The binder, an antibody Fv, covers a patch of helix and neighbouring loops on an anti-sigma factor antagonist, where hydrophobic side chains lie among polar and charged ones. All the structures and binding outcomes here come from a model's predictions, and none has been measured experimentally.

The target sequence: MIEFESRTTDEGVAVVRPAGRLNMVAAPRLRELLRDVVDGGTTCVVVDLSATDFIDSSGLGALIAGLKAARQAGGDLRIAQPTEQVETVLALTNLNRVLRTHDSVDAAFDGR

The starting Fv: VH: QVQLQESGPGLVKPSQTLSLTCSFSGFSFNDPGVFVGWIRQPSGKGLEWLAYINWDDDKYYNPSLKSRLTISKDTSKNQVSLKITSVTAADTAVYFCARKDITNFDYWGQGTLVTVSS VL: DIQMTQSTSSLSASVGDRVTITCRASQRAKGFVAWYQQKPGKAVKLLIYYADNLFSGVPSRFSGSGSGTDYTLTISSLQQEDFATYFCQQITVTPLTFGQGTKLEIK

Co-folded model of the target and the binder:
Amino acid sequence: MIEFESRTTDEGVAVVRPAGRLNMVAAPRLRELLRDVVDGGTTCVVVDLSATDFIDSSGLGALIAGLKAARQAGGDLRIAQPTEQVETVLALTNLNRVLRTHDSVDAAFDGR
Amino acid sequence: QVQLQESGPGLVKPSQTLSLTCSFSGFSFNDPGVFVGWIRQPSGKGLEWLAYINWDDDKYYNPSLKSRLTISKDTSKNQVSLKITSVTAADTAVYFCARKDITNFDYWGQGTLVTVSS
Amino acid sequence: DIQMTQSTSSLSASVGDRVTITCRASQRAKGFVAWYQQKPGKAVKLLIYYADNLFSGVPSRFSGSGSGTDYTLTISSLQQEDFATYFCQQITVTPLTFGQGTKLEIK
């Protein structure tokens, strides 16, 4: 079972960390969590993928839905610490054009 | 739940254009990351990838056939079309459409036979 | 281009046997290899994706392994319904390419 850790920084950035596989089983839970974060007023979101060892199109769909929700609310959704598998998947789908990736959670919104 | 079905002419004469349609349900090109592709199989032979199209209207073709292939989609109808120009007997095959996930073709249609014959 | 080679075109085995089918990529595929089952008169079915992930609804007797250029599909205890042709495929780069297939026949 995938686990999600979630917190909000003093700067008002939500950090969501999925631990496990972002597949068909996990994607609905992530989609709901990201929607709840944005609807709750936190529109700058970092998804920390350092503990995500696998992602498929269902998991990507959840990230894109969160991205759309955050941007519609005036913010953004960004990726931190992607594994090689995640980086390759983003490149193969051309989604690296819209999902900004960063080497660290703390730096993801430094240049806003 | 995810279903795909091919439709095509059955018989096409040499030098004509083969037109195929894939109708699908259970997913949509309104969803980011969605791809649909075409694969063919001549009788008793292996599988040959032809083309795929994604949610963002990017199109990818097998280079050996690219000059003869056109793929397009109609998002509102949940359809993908493939045209193959200047067909020959070598184009006789079962044609499949399939949903492409990032790492695989996860759901396939049952295929439609197209025969190129005078 | 990445060529996928299934060196065995057919295998015969008995119900209950462990069967292994191999596939070699001409260059590193980074684990983006899928395995498919094709039965006469039926739609092609995905079995394994990303080298070792079992697709939803596929029996647990199927498994995949491999990295780099060498990939395998294993059926741990062959059942009557498993006679079919099995294809590997790489999805790392276009053109997407399939192995030639391995026909599994039940003795």
């Amino acid at each position: 079972m995938i686990e999600f850790e979630s917190r909000t920084t003093d700067e008002g950035v939500a950090v969501v960390r999925p631990a496990g596989r972002l597949n068909m089983v996990a994607a609905p839970r992530l989609r709901e969590l990201l929607r709840d974060v944005v609807d709750g007023g936190t529109t700058c979101v970092v998804v920390d993928l350092s503990a995500t060892d696998f992602i498929d199109s269902s998991g990507l769909g959840a990230l894109i839905a969160g991205l759309k929700a955050a941007r519609q609310a005036g913010g953004d959704l960004r990726i931190a610490q992607p594994t090689e598998q995640v980086e390759t998947v983003l490149a193969l789908t051309n989604l690296n054009r819209v999902l900004r990736t960063h080497d660290s959670v703390d730096a993801a919104f430094d240049g806003r | 739940q995810v279903q795909l079905q091919e439709s095509g002419p059955g018989l096409v004469k040499p030098s004509q254009t083969l037109s195929l349609t894939c109708s699908f349900s259970g997913f949509s090109f309104n969803d980011p990351g969605v791809f649909v592709g075409w694969i063919r199989q001549p009788s008793g032979k292996g599988l040959e990838w032809l083309a795929y199209i994604n949610w963002d209207d990017d199109k990818y073709y097998n280079p050996s056939l690219k000059s003869r292939l056109t793929i397009s989609k109609d998002t509102s109808k949940n359809q993908v079309s493939l045209k193959i120009t200047s067909v020959t007997a070598a184009d006789t095959a079962v044609y499949f459409c399939a949903r492409k996930d990032i790492t695989n073709f996860d759901y396939w249609g049952q295929g439609t036979l197209v025969t190129v014959s005078s | 281009d990445i060529q996928m080679t299934q060196s065995t075109s057919s295998l015969s085995a008995s119900v209950g046997d462990r069967v292994t089918i191999t596939c070699r990529a001409s260059q590193r595929a980074k684990g983006f290899v899928a395995w498919y089952q094709q039965k006469p008169g039926k739609a092609v079915k995905l079995l394994i994706y990303y080298a070792d992930n079992l697709f939803s609804g596929v029996p647990s007797r199927f498994s995949g392994s491999g990295s780099g250029t060498d990939y395998t599909l294993t059926i741990s205890s062959l059942q009557q319904e498993d006679f079919a042709t099995y294809f590997c495929q790489q999805i790392t780069v276009t053109p997407l390419t399939f192995g030639q297939g391995t026909k599994l026949e039940i003795k």

Numbering runs sequentially along each chain, without an antibody scheme. Binder residues are marked VH or VL, and unmarked residues belong to the target.

At the start, VH Ile102 in CDR-H3 sits against Asp56, Ser57, Leu60, Val89 and Thr93. CDR-H2 hydrogen-bonds to Asn94, VL Phe32 lies across Thr88, Val89 and Leu92, and CDR-L2 gathers around Phe54. Each variant is made from the baseline, the best design so far, and compared with it.

Swapping VL threonine 92 to tyrosine is predicted to boost binding. The threonine, in CDR-L3, only grazes Leu92, whereas the tyrosine rests on Thr88, probably because the ring reaches farther toward the helix. VH Trp55 also picks up Val98, and VL Tyr49 picks up Asp56. This variant becomes the baseline.

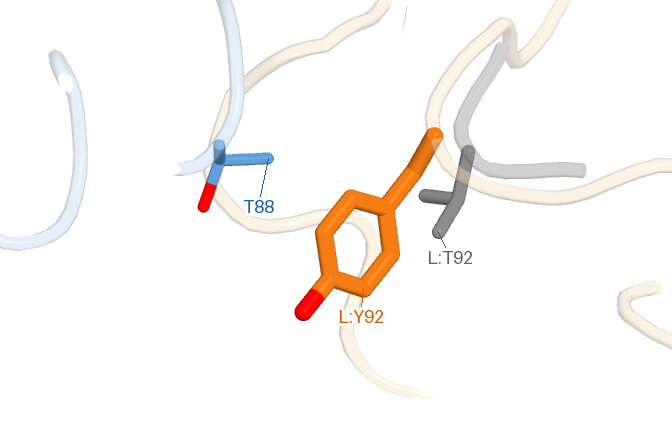
VL threonine 92 to tyrosine beside Thr88, with the old side chain gray, the new one orange and the target blue. The close-ups each come from a single predicted structure, whose polar contacts are dashed; a bond that most other predictions lack is treated as absent in the text.

With VH glycine 33 to asparagine and VL leucine 54 to phenylalanine, predicted binding is sharply diminished. In the baseline the CDR-H1 glycine brushes Leu95, and the CDR-L2 leucine has no consistent contact. The variant cannot be placed reliably on the target, so there are no new contacts to read. The loop may need glycine's small size or backbone freedom, but either swap could be responsible, and both are dropped.

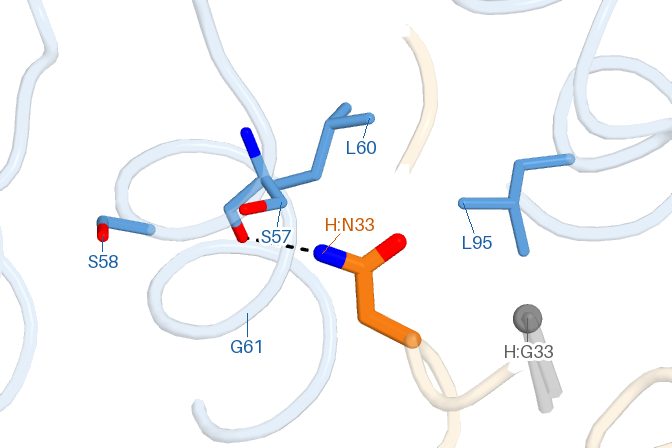
VH glycine 33 to asparagine, with Ser57, Leu60, Gly61 and Leu95.

Changing VH lysine 100 to isoleucine leaves predicted binding about where it was. This CDR-H3 lysine just skims Leu92, and the isoleucine finds no lasting partner, which suggests the side chain contributes little directly. The lysine stays.

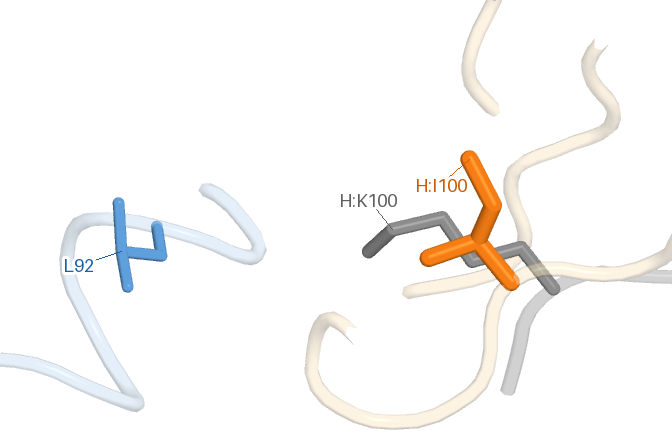
VH lysine 100 to isoleucine, shown with Leu92.

The next variant takes VH phenylalanine 35 to tryptophan and VL tyrosine 92 to tryptophan, and predicted binding is essentially unchanged. In CDR-H1, VH Trp35 keeps the contact with Thr93, hydrogen-bonds to its backbone and reaches Asn94. VL Trp92 touches Leu92 as well as Thr88. Those gains may be offset by the loss of packing between VH Asp101 and Ser57 and between VL Tyr49 and Asp56. Neither swap is kept.

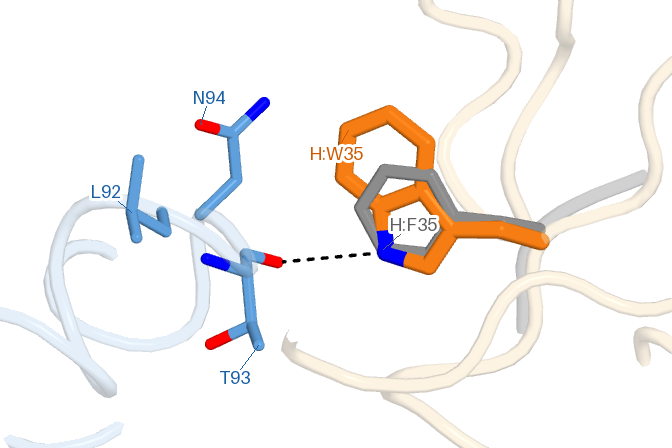
VH phenylalanine 35 to tryptophan, with Leu92, Thr93 and Asn94.

Together, VH isoleucine 102 to alanine and VL tyrosine 50 to histidine are predicted to boost binding greatly. Of the isoleucine's broad footprint, the alanine retains only Val89. In CDR-L2, the histidine lies against Phe54 as the tyrosine did and adds a hydrogen bond to Gln85, while VH Trp55 gains contact with Asn94. The smaller side chains may let the Fv seat more comfortably, though this variant cannot divide the credit. Both go into the baseline.

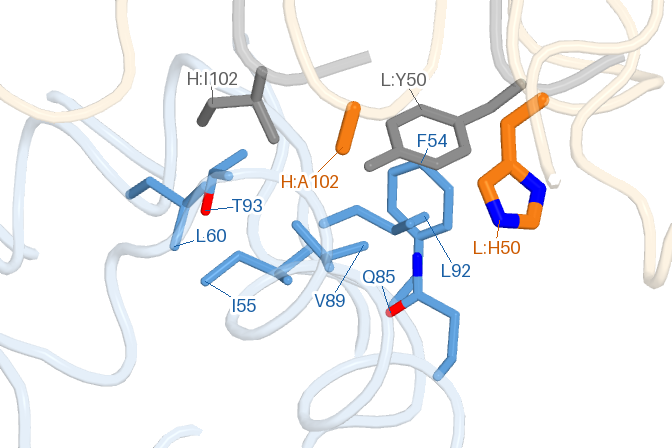
VH isoleucine 102 to alanine and VL tyrosine 50 to histidine, among Phe54, Leu60, Gln85, Val89 and Thr93.

Taking VL histidine 50 to tyrosine along with VL phenylalanine 55 to glutamate is predicted to diminish binding. The tyrosine still meets Phe54, but the Gln85 hydrogen bond goes, as does a salt bridge from VL Asp52 to Arg21. Neither side chain at VL 55 engages the target consistently, so the visible changes point toward VL 50. The baseline stands.

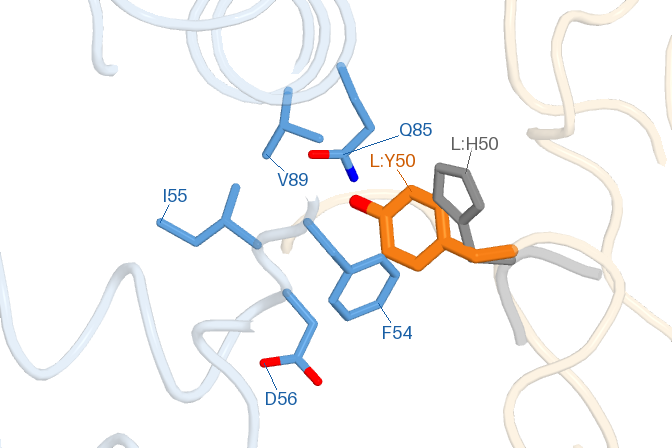
VL histidine 50 to tyrosine, with Phe54, Asp56, Gln85 and Val89.

On its own, VH phenylalanine 35 to tyrosine diminishes predicted binding. The ring stays on Thr93, and the tyrosine adds hydrogen bonds to the backbone of Leu92 and Thr93. However, VH Trp55 loses its own bond to the Thr93 backbone, and the bridge from VL Asp52 to Arg21 disappears. The hydroxyl may simply displace a donor that was already well placed. The swap is discarded.

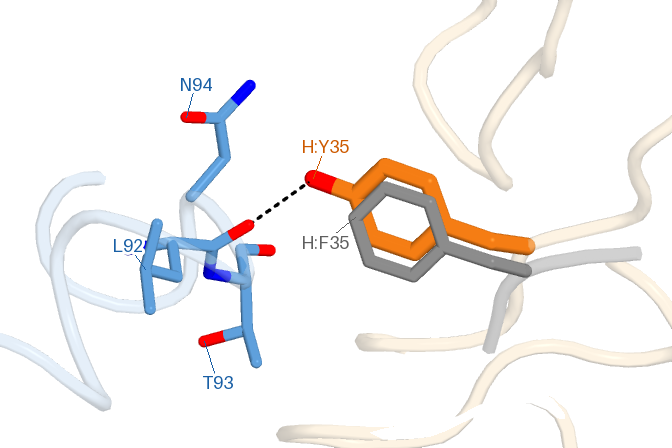
VH phenylalanine 35 to tyrosine beside Leu92, Thr93 and Asn94.

Lengthening two acids, VH aspartate 58 to glutamate and VH aspartate 101 to glutamate, makes no real difference to predicted binding. VH Glu58 in CDR-H2 preserves the hydrogen bond to Asn94 and the salt bridge to Arg97, and VH Glu101 in CDR-H3 still touches and hydrogen-bonds to Ser57. Both sites seem to accept a carboxylate at either length. The aspartates remain.

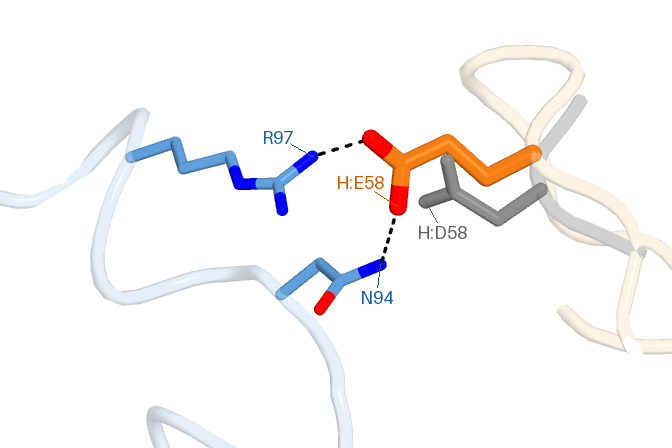
VH aspartate 58 to glutamate, with Asn94 and Arg97.

When VH asparagine 30 to serine accompanies VH phenylalanine 35 to tyrosine, the pair is predicted to diminish binding. VH 30, in CDR-H1, has no regular partner before or after. The tyrosine sits on Thr93, this time without backbone hydrogen bonds, and VH Ala102 gains Ser57. Once more VH Trp55 loses its bond to the Thr93 backbone, making that a plausible common cost of tyrosine here. Neither swap goes forward.

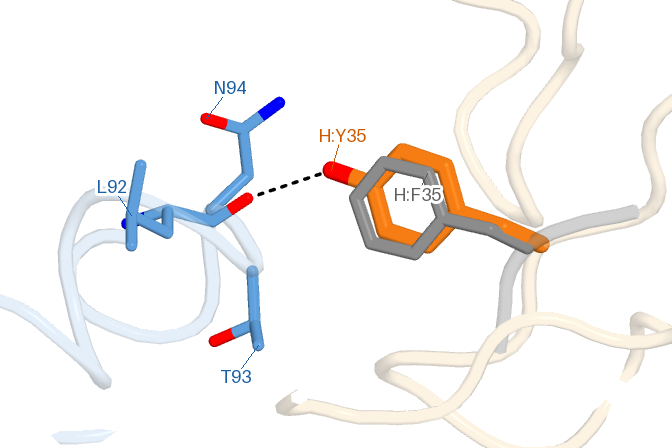
VH phenylalanine 35 to tyrosine, shown with the stretch from Leu92 to Asn94.

Predicted binding holds steady with VH asparagine 104 to alanine and VL isoleucine 91 to valine. The CDR-H3 position makes no persistent contact in either form, and the CDR-L3 position only brushes Leu92 in both. VL His50 loses its bond to Gln85 and VL Asp52 its bridge to Arg21, and the contacts do not explain why this costs so little. The baseline is unchanged.

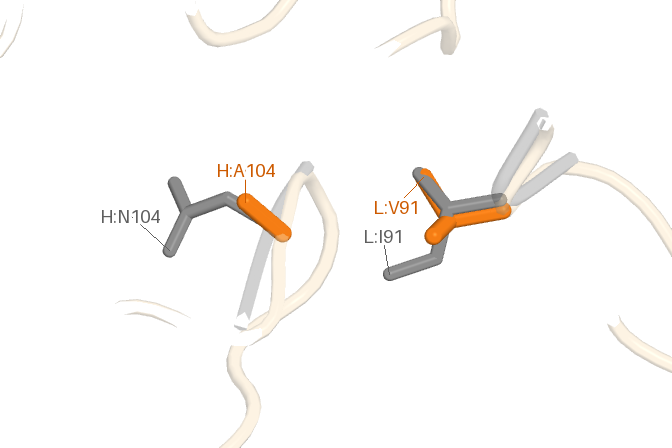
VL isoleucine 91 to valine and VH asparagine 104 to alanine, with no target residue near enough to draw.

Combining VH asparagine 54 to leucine with VL histidine 50 to asparagine is predicted to diminish binding. In CDR-H2, the leucine presses on Asn94, which the old side chain hardly reached. VH Asp56 gains packing and a hydrogen bond there, while VH Tyr60 loses its bond. VL Asn50 keeps Phe54 but lacks the Gln85 bond, perhaps because its amide is shorter than histidine's ring. Either swap could carry the penalty, and both are set aside.

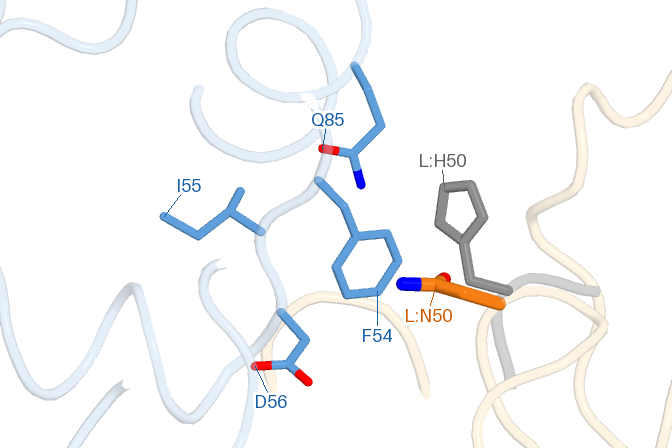
VL histidine 50 to asparagine, with Phe54, Ile55, Asp56 and Gln85.

A variant with VH tyrosine 60 to glutamine and VL asparagine 53 to valine comes out about level in predicted binding. The glutamine in CDR-H2 gives up the hydrogen bond to Asn94, and the valine in CDR-L2 gives up the one to Arg21 while staying on Phe54. These bonds may be dispensable because VH Asp58 and VL Asp52 serve the same target residues. Neither swap is adopted.

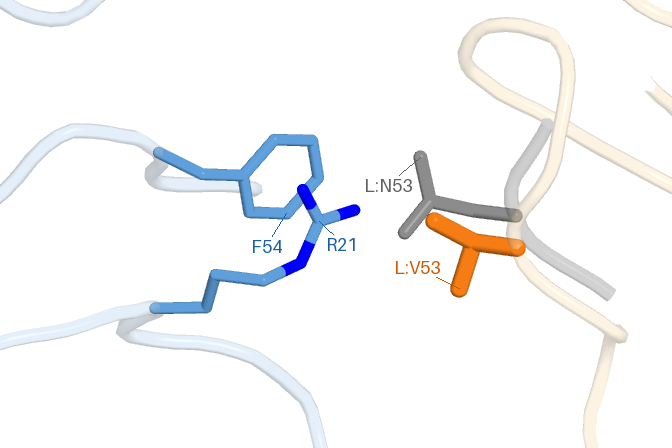
VL asparagine 53 to valine beside Arg21 and Phe54.

Made alone, VL histidine 50 to tyrosine is predicted to diminish binding. The tyrosine touches both Phe54 and Gln85, and VL Tyr49 gains contact with Phe54, but the hydrogen bond to Gln85 is gone. This isolates histidine as the better residue in this baseline, probably because its compact ring can pack and hydrogen-bond in the same space. It is retained.

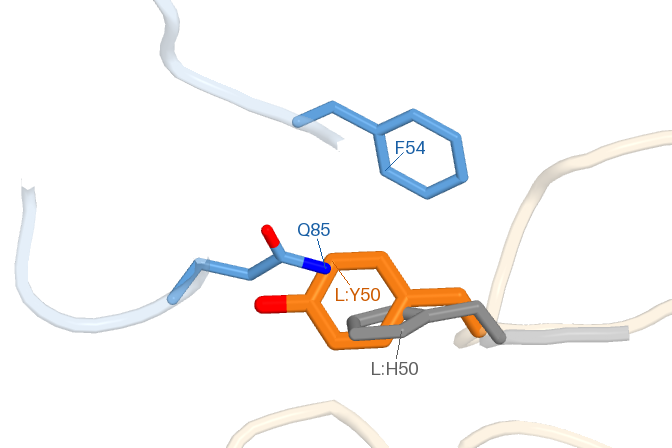
VL histidine 50 to tyrosine, with Phe54 and Gln85.

Swapping VH phenylalanine 35 to isoleucine and VL serine 56 to tryptophan boosts predicted binding. Each keeps its partner, the isoleucine on Thr93 and the CDR-L2 tryptophan on Met24. VH Asp56 now touches and hydrogen-bonds to Asn94 as VH Tyr60 loses its bond, and VH Ala102 reaches Leu92. The indole may cover more of the methionine, and the isoleucine may let nearby loops settle closer, but their effects are not separated. Both enter the baseline.

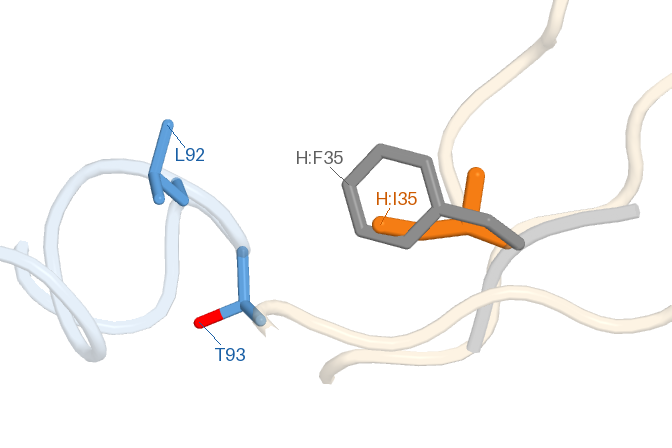
VH phenylalanine 35 to isoleucine, with Leu92 and Thr93.

Pairing VH threonine 103 to leucine with VL histidine 50 to tyrosine leaves predicted binding much the same. The CDR-H3 threonine has no stable contact, whereas the leucine reaches Phe54 and Asp56. The tyrosine again trades the Gln85 hydrogen bond for packing, and the bridge from VL Asp52 to Arg21 is lost. The leucine may be making up for the tyrosine, though it is not tested alone. Neither is kept.

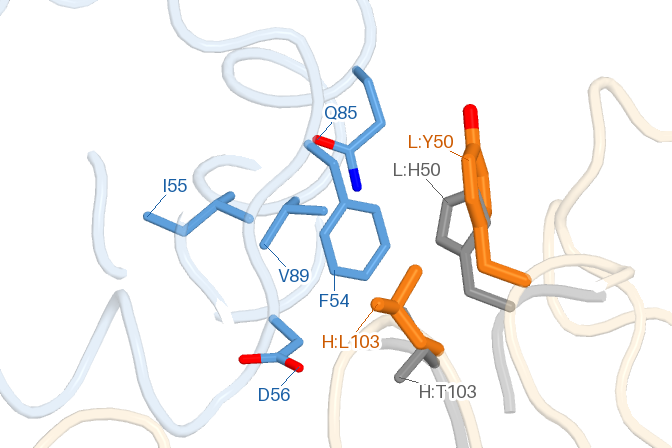
VL histidine 50 to tyrosine and VH threonine 103 to leucine, with Phe54, Asp56, Gln85 and Val89.

The best design overall therefore carries VH Ile35 and VH Ala102 with VL His50, VL Trp56 and VL Tyr92. Its interface is modelled with confidence, and together these swaps are predicted to boost binding greatly over the start.

Its sequence: VH: QVQLQESGPGLVKPSQTLSLTCSFSGFSFNDPGVIVGWIRQPSGKGLEWLAYINWDDDKYYNPSLKSRLTISKDTSKNQVSLKITSVTAADTAVYFCARKDATNFDYWGQGTLVTVSS VL: DIQMTQSTSSLSASVGDRVTITCRASQRAKGFVAWYQQKPGKAVKLLIYHADNLFWGVPSRFSGSGSGTDYTLTISSLQQEDFATYFCQQIYVTPLTFGQGTKLEIK

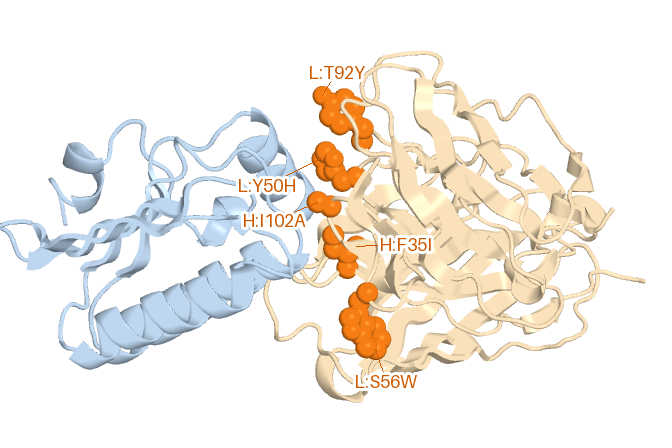
The whole final complex, with the target pale blue, the binder pale orange and the side chains that differ from the start as orange spheres.

On this target, the predictions favor hydrophobic cover for the helix from Thr88 to Thr93, with aromatics at VL 32 and VL 92. The best design completes that cover with isoleucine at VH 35 and alanine at VH 102, and puts tryptophan at VL 56 on Met24, though each of these three arrives as half of a pair. The clearest preference is for histidine at VL 50, against Phe54 and bonded to Gln85.

Around that core, the favored design matches polar groups. Acids at VH 56 and VH 58 meet Asn94 and Arg97, another at VH 101 meets Ser57, VL Asp52 pairs with Arg21, and VL Lys30 pairs with Glu84. VH Trp55 donates a hydrogen bond to the Thr93 backbone.

The predictions argue against tyrosine at VH 35 and against tyrosine at VL 50 without a compensating change. Less certainly, since they are tried only in pairs, they disfavor asparagine at VH 33 or VL 50. Added contacts alone are a poor guide to predicted binding, so each swap is best judged along with what its neighbours lose.